# Side-chain changes in a minibinder against Cmr5

The target is the CRISPR type III-B protein Cmr5 from Cyanophyceae, possibly one domain of it: MTFDPRTIATPVYEALSGLRTQYNNQDARLKEQKSQAVELYTYLSTWGIMRLKAEETALSQDGKKDVVKKYFACLEQLSEIKNLANSDGLKTLKTLGTDEYLGLTGLGLTVAQEFSFWANAIYHDIKGE

The starting binder has 63 residues: SEEEREREAIIKILQALNAIVDIFFYKSEKGELSDEEEVIYKALSSFLDVLQSYFFKRFGGNR

In silico complex, binder last:
């Protein structure tokens, strides 16, 4: 299968562009979105994917939740692992086999890098938190 | 820079530690760790905690 680097970039770009359009003129929420997206790779690297999924419900800042939800939607689409992005995502992660979990973690880091990259482009005029 | 290279190296270690500690955690929940694996799991989990704290203090919150 021929690798196409745009396979990952397109859904990530669309996810962040969509959030920016949806919440246009909601400056506080956009700042939260940018802050989370820019730091996503570092957060995932430091704390792991299970803790990141838990943040989807645990975060108090709506803009950060927006980005974590989009992250797992992109990851589900690209990994084809069902029930990752919905409310069963933590259960799904716990039941993966070792090879699936390691593969998902690798893909997850790549997707997070794309989020961090595109966040700087899409939110270029927004000062982060 | 030397600091950026160090940061990236620690990030890669954290990535590997999170992955293996998660795997051992789930095996532990199922009662599937050998005695040797249990010793390894405890050591890795302790090191992960220390390295996470160190990384956050040194590089966390900077933007």
């Amino acid at each position: 299968m021929t690798f196409d680097p745009r396979t990952i970039a397109t859904p990530v770009y669309e996810a962040l562009s969509g959030l920016r359009t949806q919440y246009n003129n909601q400056d506080a929420r956009l700042k939260e979105q940018k802050s989370q997206a820019v730091e996503l790779y570092t957060y995932l690297s430091t704390w792991g994917i299970m803790r990141l999924k838990a943040e989807e419900t645990a975060l108090s800042q709506d803009g950060k939740k927006d980005v974590v939800k989009k992250y797992f939607a992109c990851l589900e689409q690209l990994s084809e692992i069902k029930n990752l992005a919905n409310s069963d995502g933590l259960k799904t992660l716990k039941t993966l086999g070792t090879d699936e979990y390691l593969g998902l973690t690798g893909l997850g880091l790549t997707v997070a890098q794309e989020f961090s990259f595109w966040a700087n482009a899409i939110y270029h005029d927004i000062k982060g938190e | 820079s030397e600091e950026e290279r160090e940061r990236e190296a620690i990030i890669k270690i954290l990535q590997a530690l999170n992955a293996i500690v998660d795997i051992f955690f789930y095996k532990s929940e199922k009662g599937e760790l050998s005695d040797e694996e249990e010793v390894i799991y405890k050591a890795l989990s302790s090191f992960l905690d220390v390295l996470q704290s160190y990384f956050f203090k040194r590089f966390g919150g900077n933007r």

The site is mostly helical and involves two stretches of the target, E39 to M50 and L90 to L109. Every effect on binding described here comes from computed structures and their evaluation, with nothing measured experimentally. Each mutant is built on and compared with the current lead, initially the starting binder.

## R7Y

Problem: R7, in binder helix 1, hydrogen-bonds to target T42. What does tyrosine do here?

Solution: R7Y is predicted to be tolerated, and the current lead stays. Y7 keeps the bond and rests against T42, while binder I11 gains contact with target S45, without evident benefit.

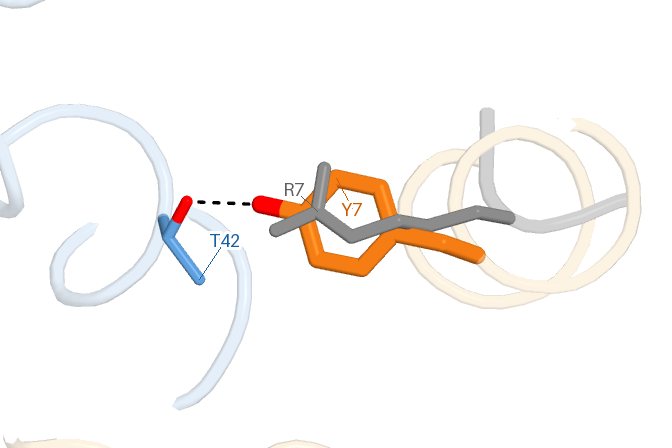
R7Y beside target T42, with the old side chain gray, the new one orange and target residues blue. Each close-up shows one of several predicted models, with close polar atoms joined by dashes; only those that persist from model to model count as bonds in the text.

## D22E

Problem: D22, in binder helix 1, touches and hydrogen-bonds to target Y101. How does a longer acid fare?

Solution: The change is computed to be strongly unfavorable. No reliable pose emerges, but since the charge is conserved, length is the likely cause.

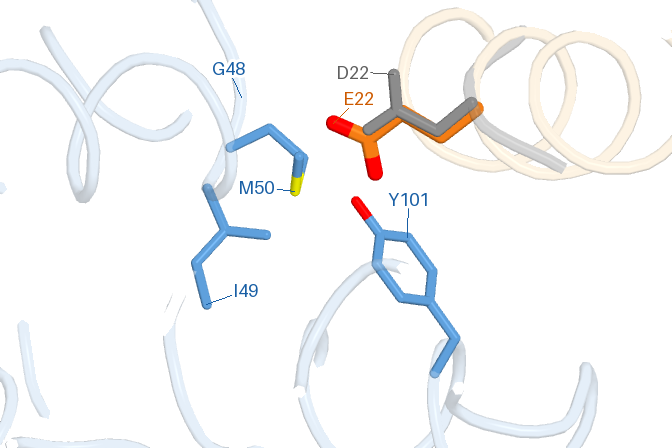
D22E overlaid on the earlier pose, with target G48, I49, M50 and Y101.

## D22I

Problem: What if binder D22, the partner of target Y101, becomes nonpolar isoleucine?

Solution: D22I is predicted to be damaging, so aspartate stays. The mutant's placement is uncertain, though isoleucine's inability to form that hydrogen bond may contribute.

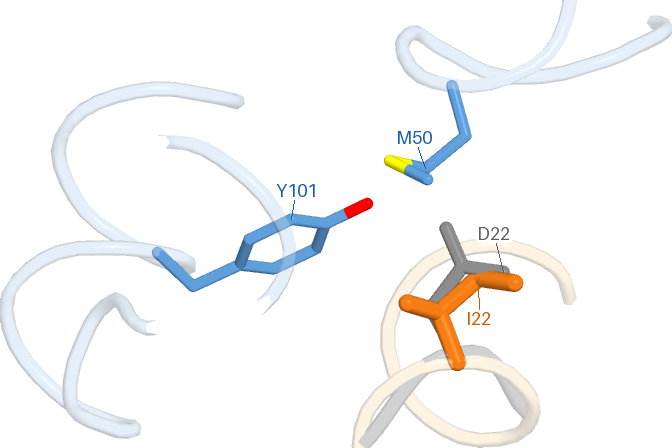
D22I overlaid on the earlier pose, with target M50 and Y101.

## I11L and V50A

Problem: Binder I11, in helix 1, grazes target Y41 and S45, while V50, in helix 2, has no lasting target contact. What follows from I11L with V50A?

Solution: The pair is predicted to be advantageous and enters the current lead. L11 sits against target T42 and S45, while A50 remains unengaged. Leucine's shape may fit better, but neither change is tested alone.

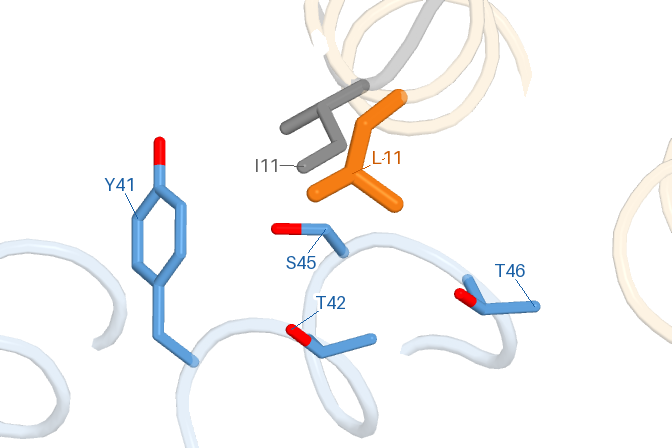
I11L with target Y41, T42, S45 and T46.

## N18E and F55N

Problem: Binder N18, in helix 1, hydrogen-bonds to the target backbone at S45 and T46 and touches W47 and G48. F55, in binder helix 2, leans on target T42. How do N18E and F55N fare together?

Solution: They are computed to be highly unfavorable and are dropped. No pose is dependable. Glutamate lacks asparagine's hydrogen-bond donor and N55 lacks the ring, so either could be responsible.

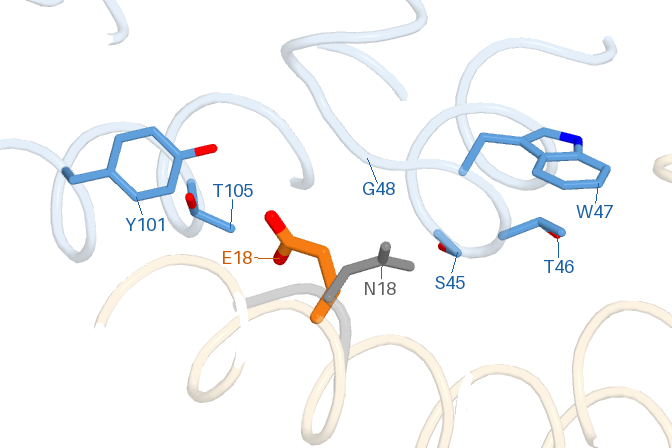
N18E overlaid on the earlier pose, with target S45 to G48, Y101 and T105.

## R7K and Q52R

Problem: Binder R7 bonds to target T42, and Q52, in binder helix 2, bonds to the backbone of target T46 and touches W47. What comes of R7K with Q52R?

Solution: This mutant is computed to be neutral and is not kept. K7 lets go of T42, R52 preserves glutamine's contacts, and binder F55 and F56 gain packing around target T46 and W47. Gains and losses may cancel.

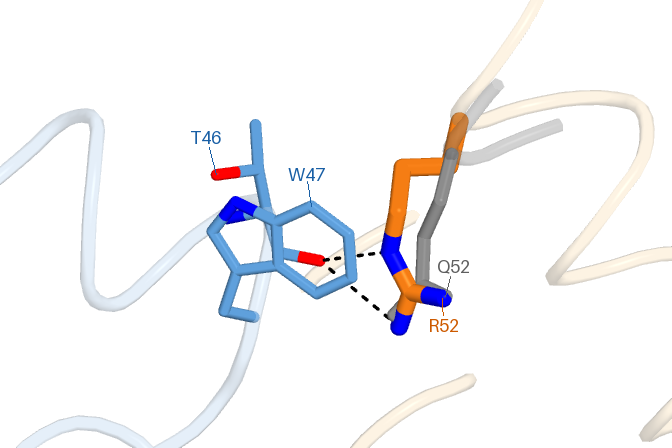
Q52R with target T46 and W47.

## F56V

Problem: In the current lead, F56 of helix 2 makes no consistent target contact. What does a smaller valine do?

Solution: F56V is computed to be favorable and is carried forward. V56 nestles against target W47, perhaps because a compact side chain settles there more easily than a ring.

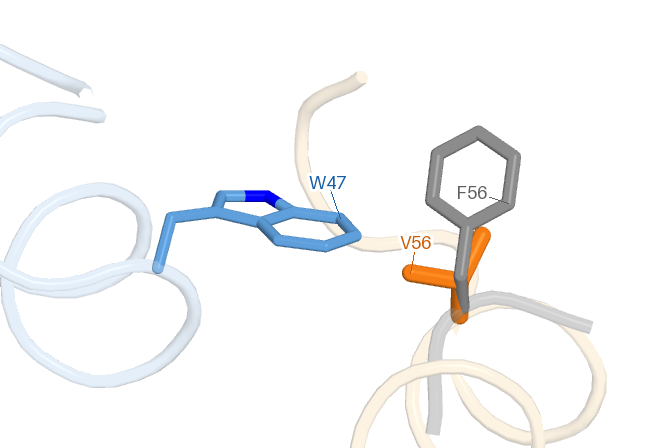
F56V with target W47.

## L14H

Problem: L14, in binder helix 1, rests on target T46. How does histidine compare?

Solution: It is predicted to be severely damaging, and leucine stays. The binder cannot be placed reliably, but a polar ring may suit this packing contact poorly.

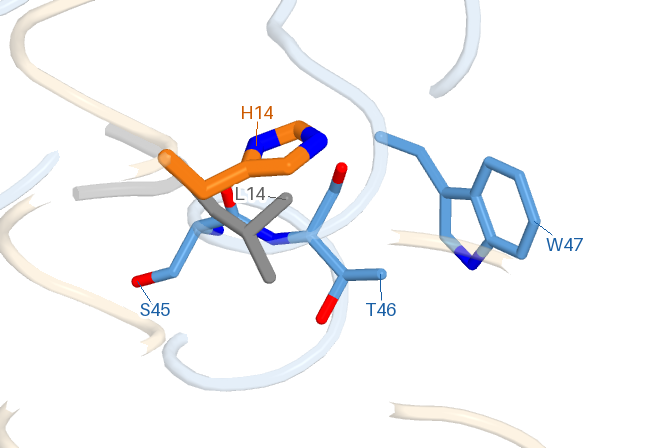
L14H overlaid on the earlier pose, with target S45, T46 and W47.

## N18Q and V56I

Problem: Binder N18 bonds to the backbone of target S45 and T46, and both N18 and binder V56 touch target W47. What if N18Q and V56I add a carbon to each?

Solution: The combination is computed to be very unfavorable and is set aside. Its pose is unresolved. The longer amide may overshoot its backbone partners, although V56I could also contribute.

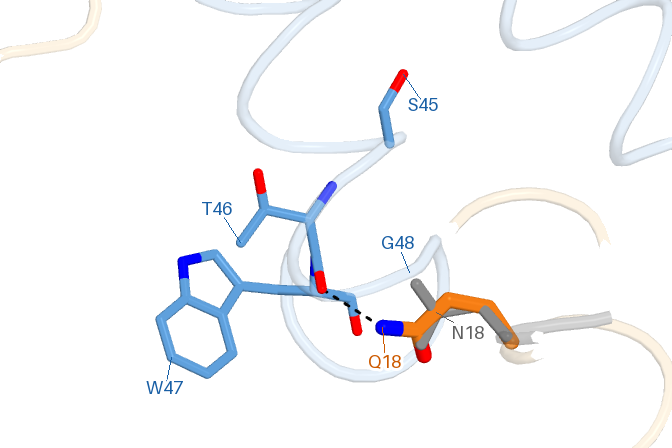
N18Q with target S45, T46, W47 and G48.

## R7Y on a later background

Problem: Binder R7 still hydrogen-bonds to target T42. What does R7Y do with L11, A50 and V56 in place?

Solution: Here the change is predicted to be damaging, so arginine remains. Y7 keeps the bond without the packing seen earlier. The contacts do not clearly explain why it falls below arginine.

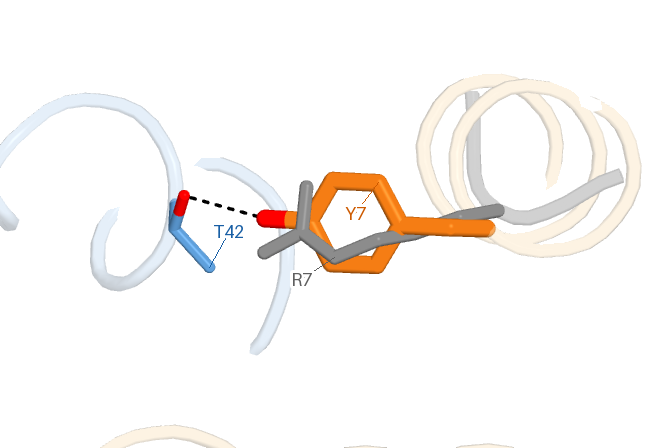
R7Y with target T42.

## Q15V

Problem: Q15, in binder helix 1, hydrogen-bonds to target Y41 and S45 and lies against S45 and L109. What is the effect of valine?

Solution: Q15V is computed to be strongly unfavorable and is discarded. V15 retains the packing but loses the hydrogen bonds, suggesting that these supply much of glutamine's value.

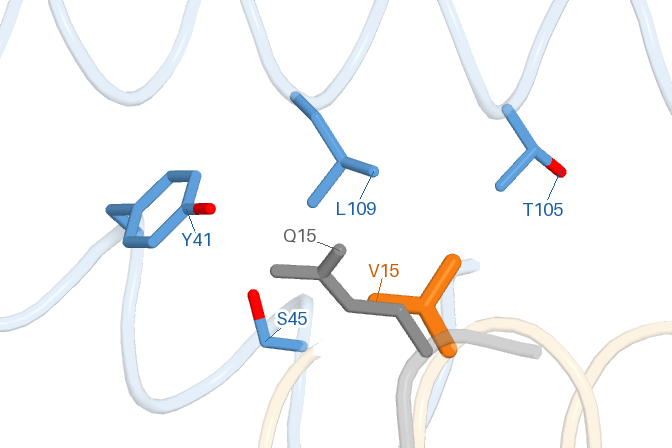
Q15V with target Y41, S45, T105 and L109.

## Y26E

Problem: Y26, in binder helix 1, lies against target M50, K94 and Y101. How does glutamate fare beside that lysine?

Solution: The mutant is predicted to be severely damaging and is dropped. No trustworthy pose results. Losing aromatic packing probably outweighs any attraction to K94.

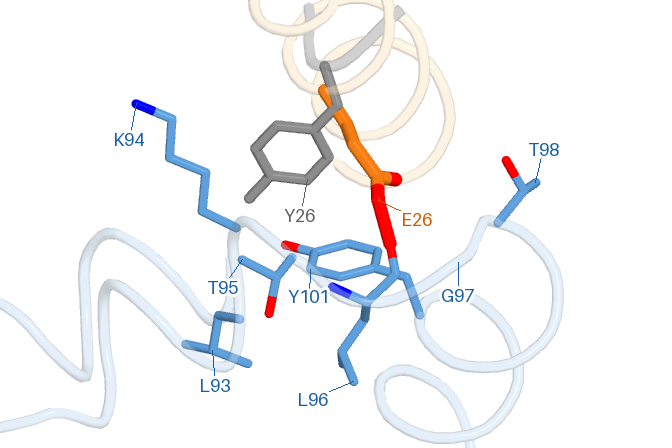
Y26E overlaid on the earlier pose, with target L93 to T98 and Y101.

## N18H

Problem: Binder N18 bonds to the backbone of target S45 and T46. What happens with histidine, another hydrogen-bonding side chain?

Solution: Asparagine stays, as N18H is computed to be highly unfavorable. H18 keeps the T46 bond and touches target T46, W47 and G48, but the S45 bond disappears, and binder Y26 loses target M50. The ring apparently cannot reproduce the amide's geometry.

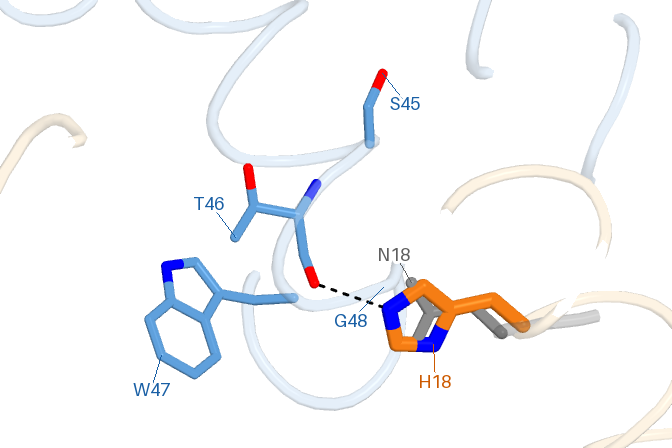
N18H with target S45, T46, W47 and G48.

## Y26W

Problem: Binder Y26 contacts target M50, K94 and Y101. What does the bulkier tryptophan do?

Solution: Y26W is predicted to be advantageous and joins the current lead. W26 keeps those partners and reaches target L93. Binder D22 gains packing and a backbone hydrogen bond with target M50, and binder I23 meets target Y101, although binder V56 leaves target W47. The larger ring probably fills this patch better.

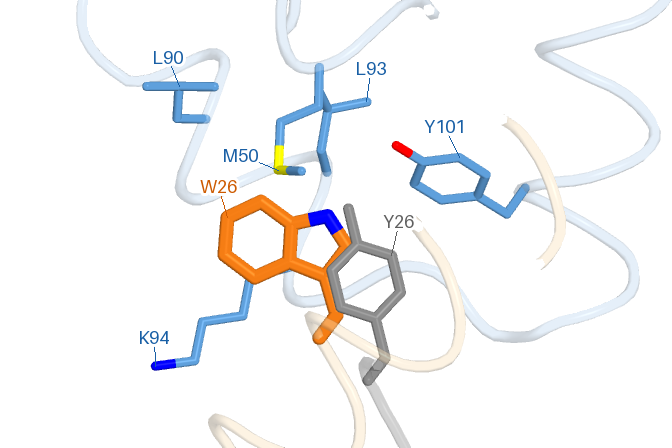
Y26W with target M50, L90, L93, K94 and Y101.

## D22A

Problem: Binder D22 now touches target M50 and Y101, hydrogen-bonding to both. What follows from trimming it to alanine?

Solution: The change is computed to be unfavorable and is not kept. A22 retains only packing against Y101, so the missing bonds and M50 contact likely account for the cost.

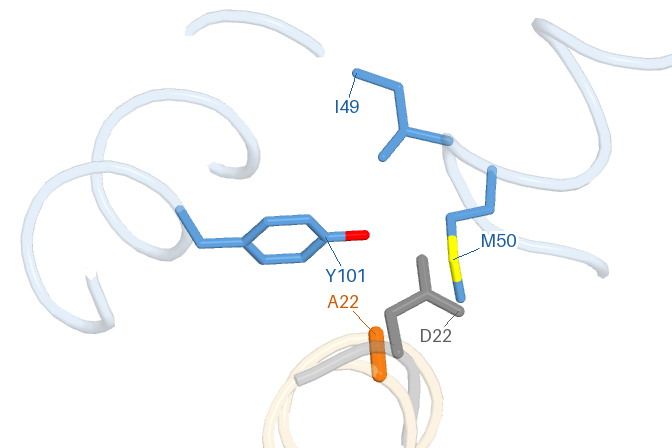
D22A with target I49, M50 and Y101.

## D22R

Problem: What if binder D22, bonded to target Y101 and the M50 backbone, becomes arginine?

Solution: D22R is predicted to be very damaging, leaving the current lead in place. With no dependable pose, excess length is a plausible cause, as with glutamate, and the reversed charge may add to it.

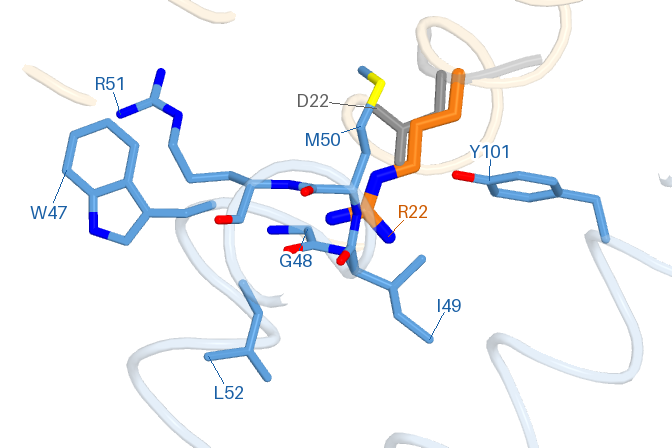
D22R overlaid on the earlier pose, with target W47 to L52 and Y101.

## F25E and E29D

Problem: In binder helix 1, F25 rests on target M50 and E29 only brushes target K94. What do F25E and E29D do together?

Solution: The pair is predicted to be tolerated, and the current lead stands. Neither new residue holds a target contact. Binder D22 loses M50 and binder K30 loses its bond to the K94 backbone, while binder V56 regains target W47. The contacts do not fully explain why these losses cost so little.

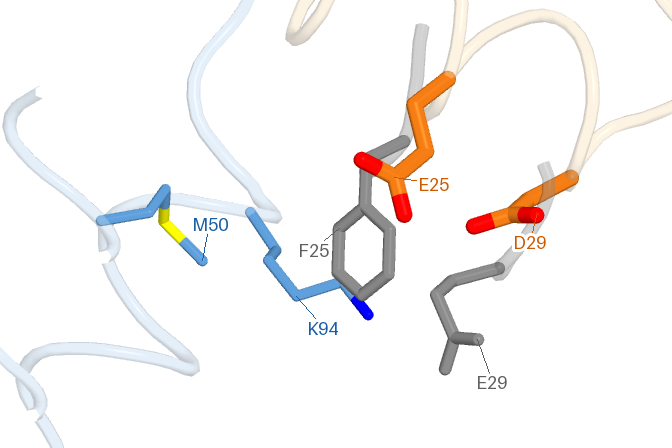
F25E and E29D with target M50 and K94.

## The final design

The best design carries I11L, Y26W, V50A and F56V, together computed to be far more favorable than the start: SEEEREREAILKILQALNAIVDIFFWKSEKGELSDEEEVIYKALSSFLDALQSYFVKRFGGNR

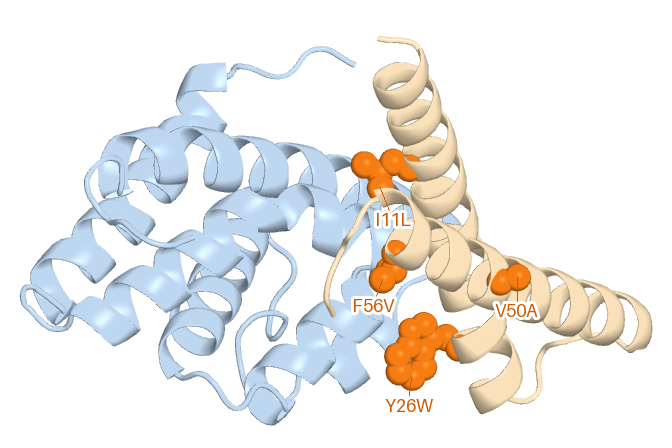
The final complex, with the target pale blue, the binder pale orange and side chains that differ from the start as orange spheres.

## What this target wants from a binder

The predictions favor precisely sized polar side chains along binder helix 1. Q15 bonds to target Y41 and S45, N18 to the backbone of S45 and T46, and D22 to Y101 and the M50 backbone. Around these, they favor nonpolar packing, with binder L14 on target T46 and a large aromatic, W26, against target M50, L93, K94 and Y101.

Valine is preferred to phenylalanine at binder position 56, although its target contact does not persist, and L11 is supported only together with A50. Binder positions 25, 29 and 52 look more permissive in the pairs tried, while tolerance at position 7 depends on the background.

The predictions argue against lengthening binder D22 or making it nonpolar, replacing N18, removing the hydrogen bonds of Q15, and placing histidine at 14 or glutamate at 26.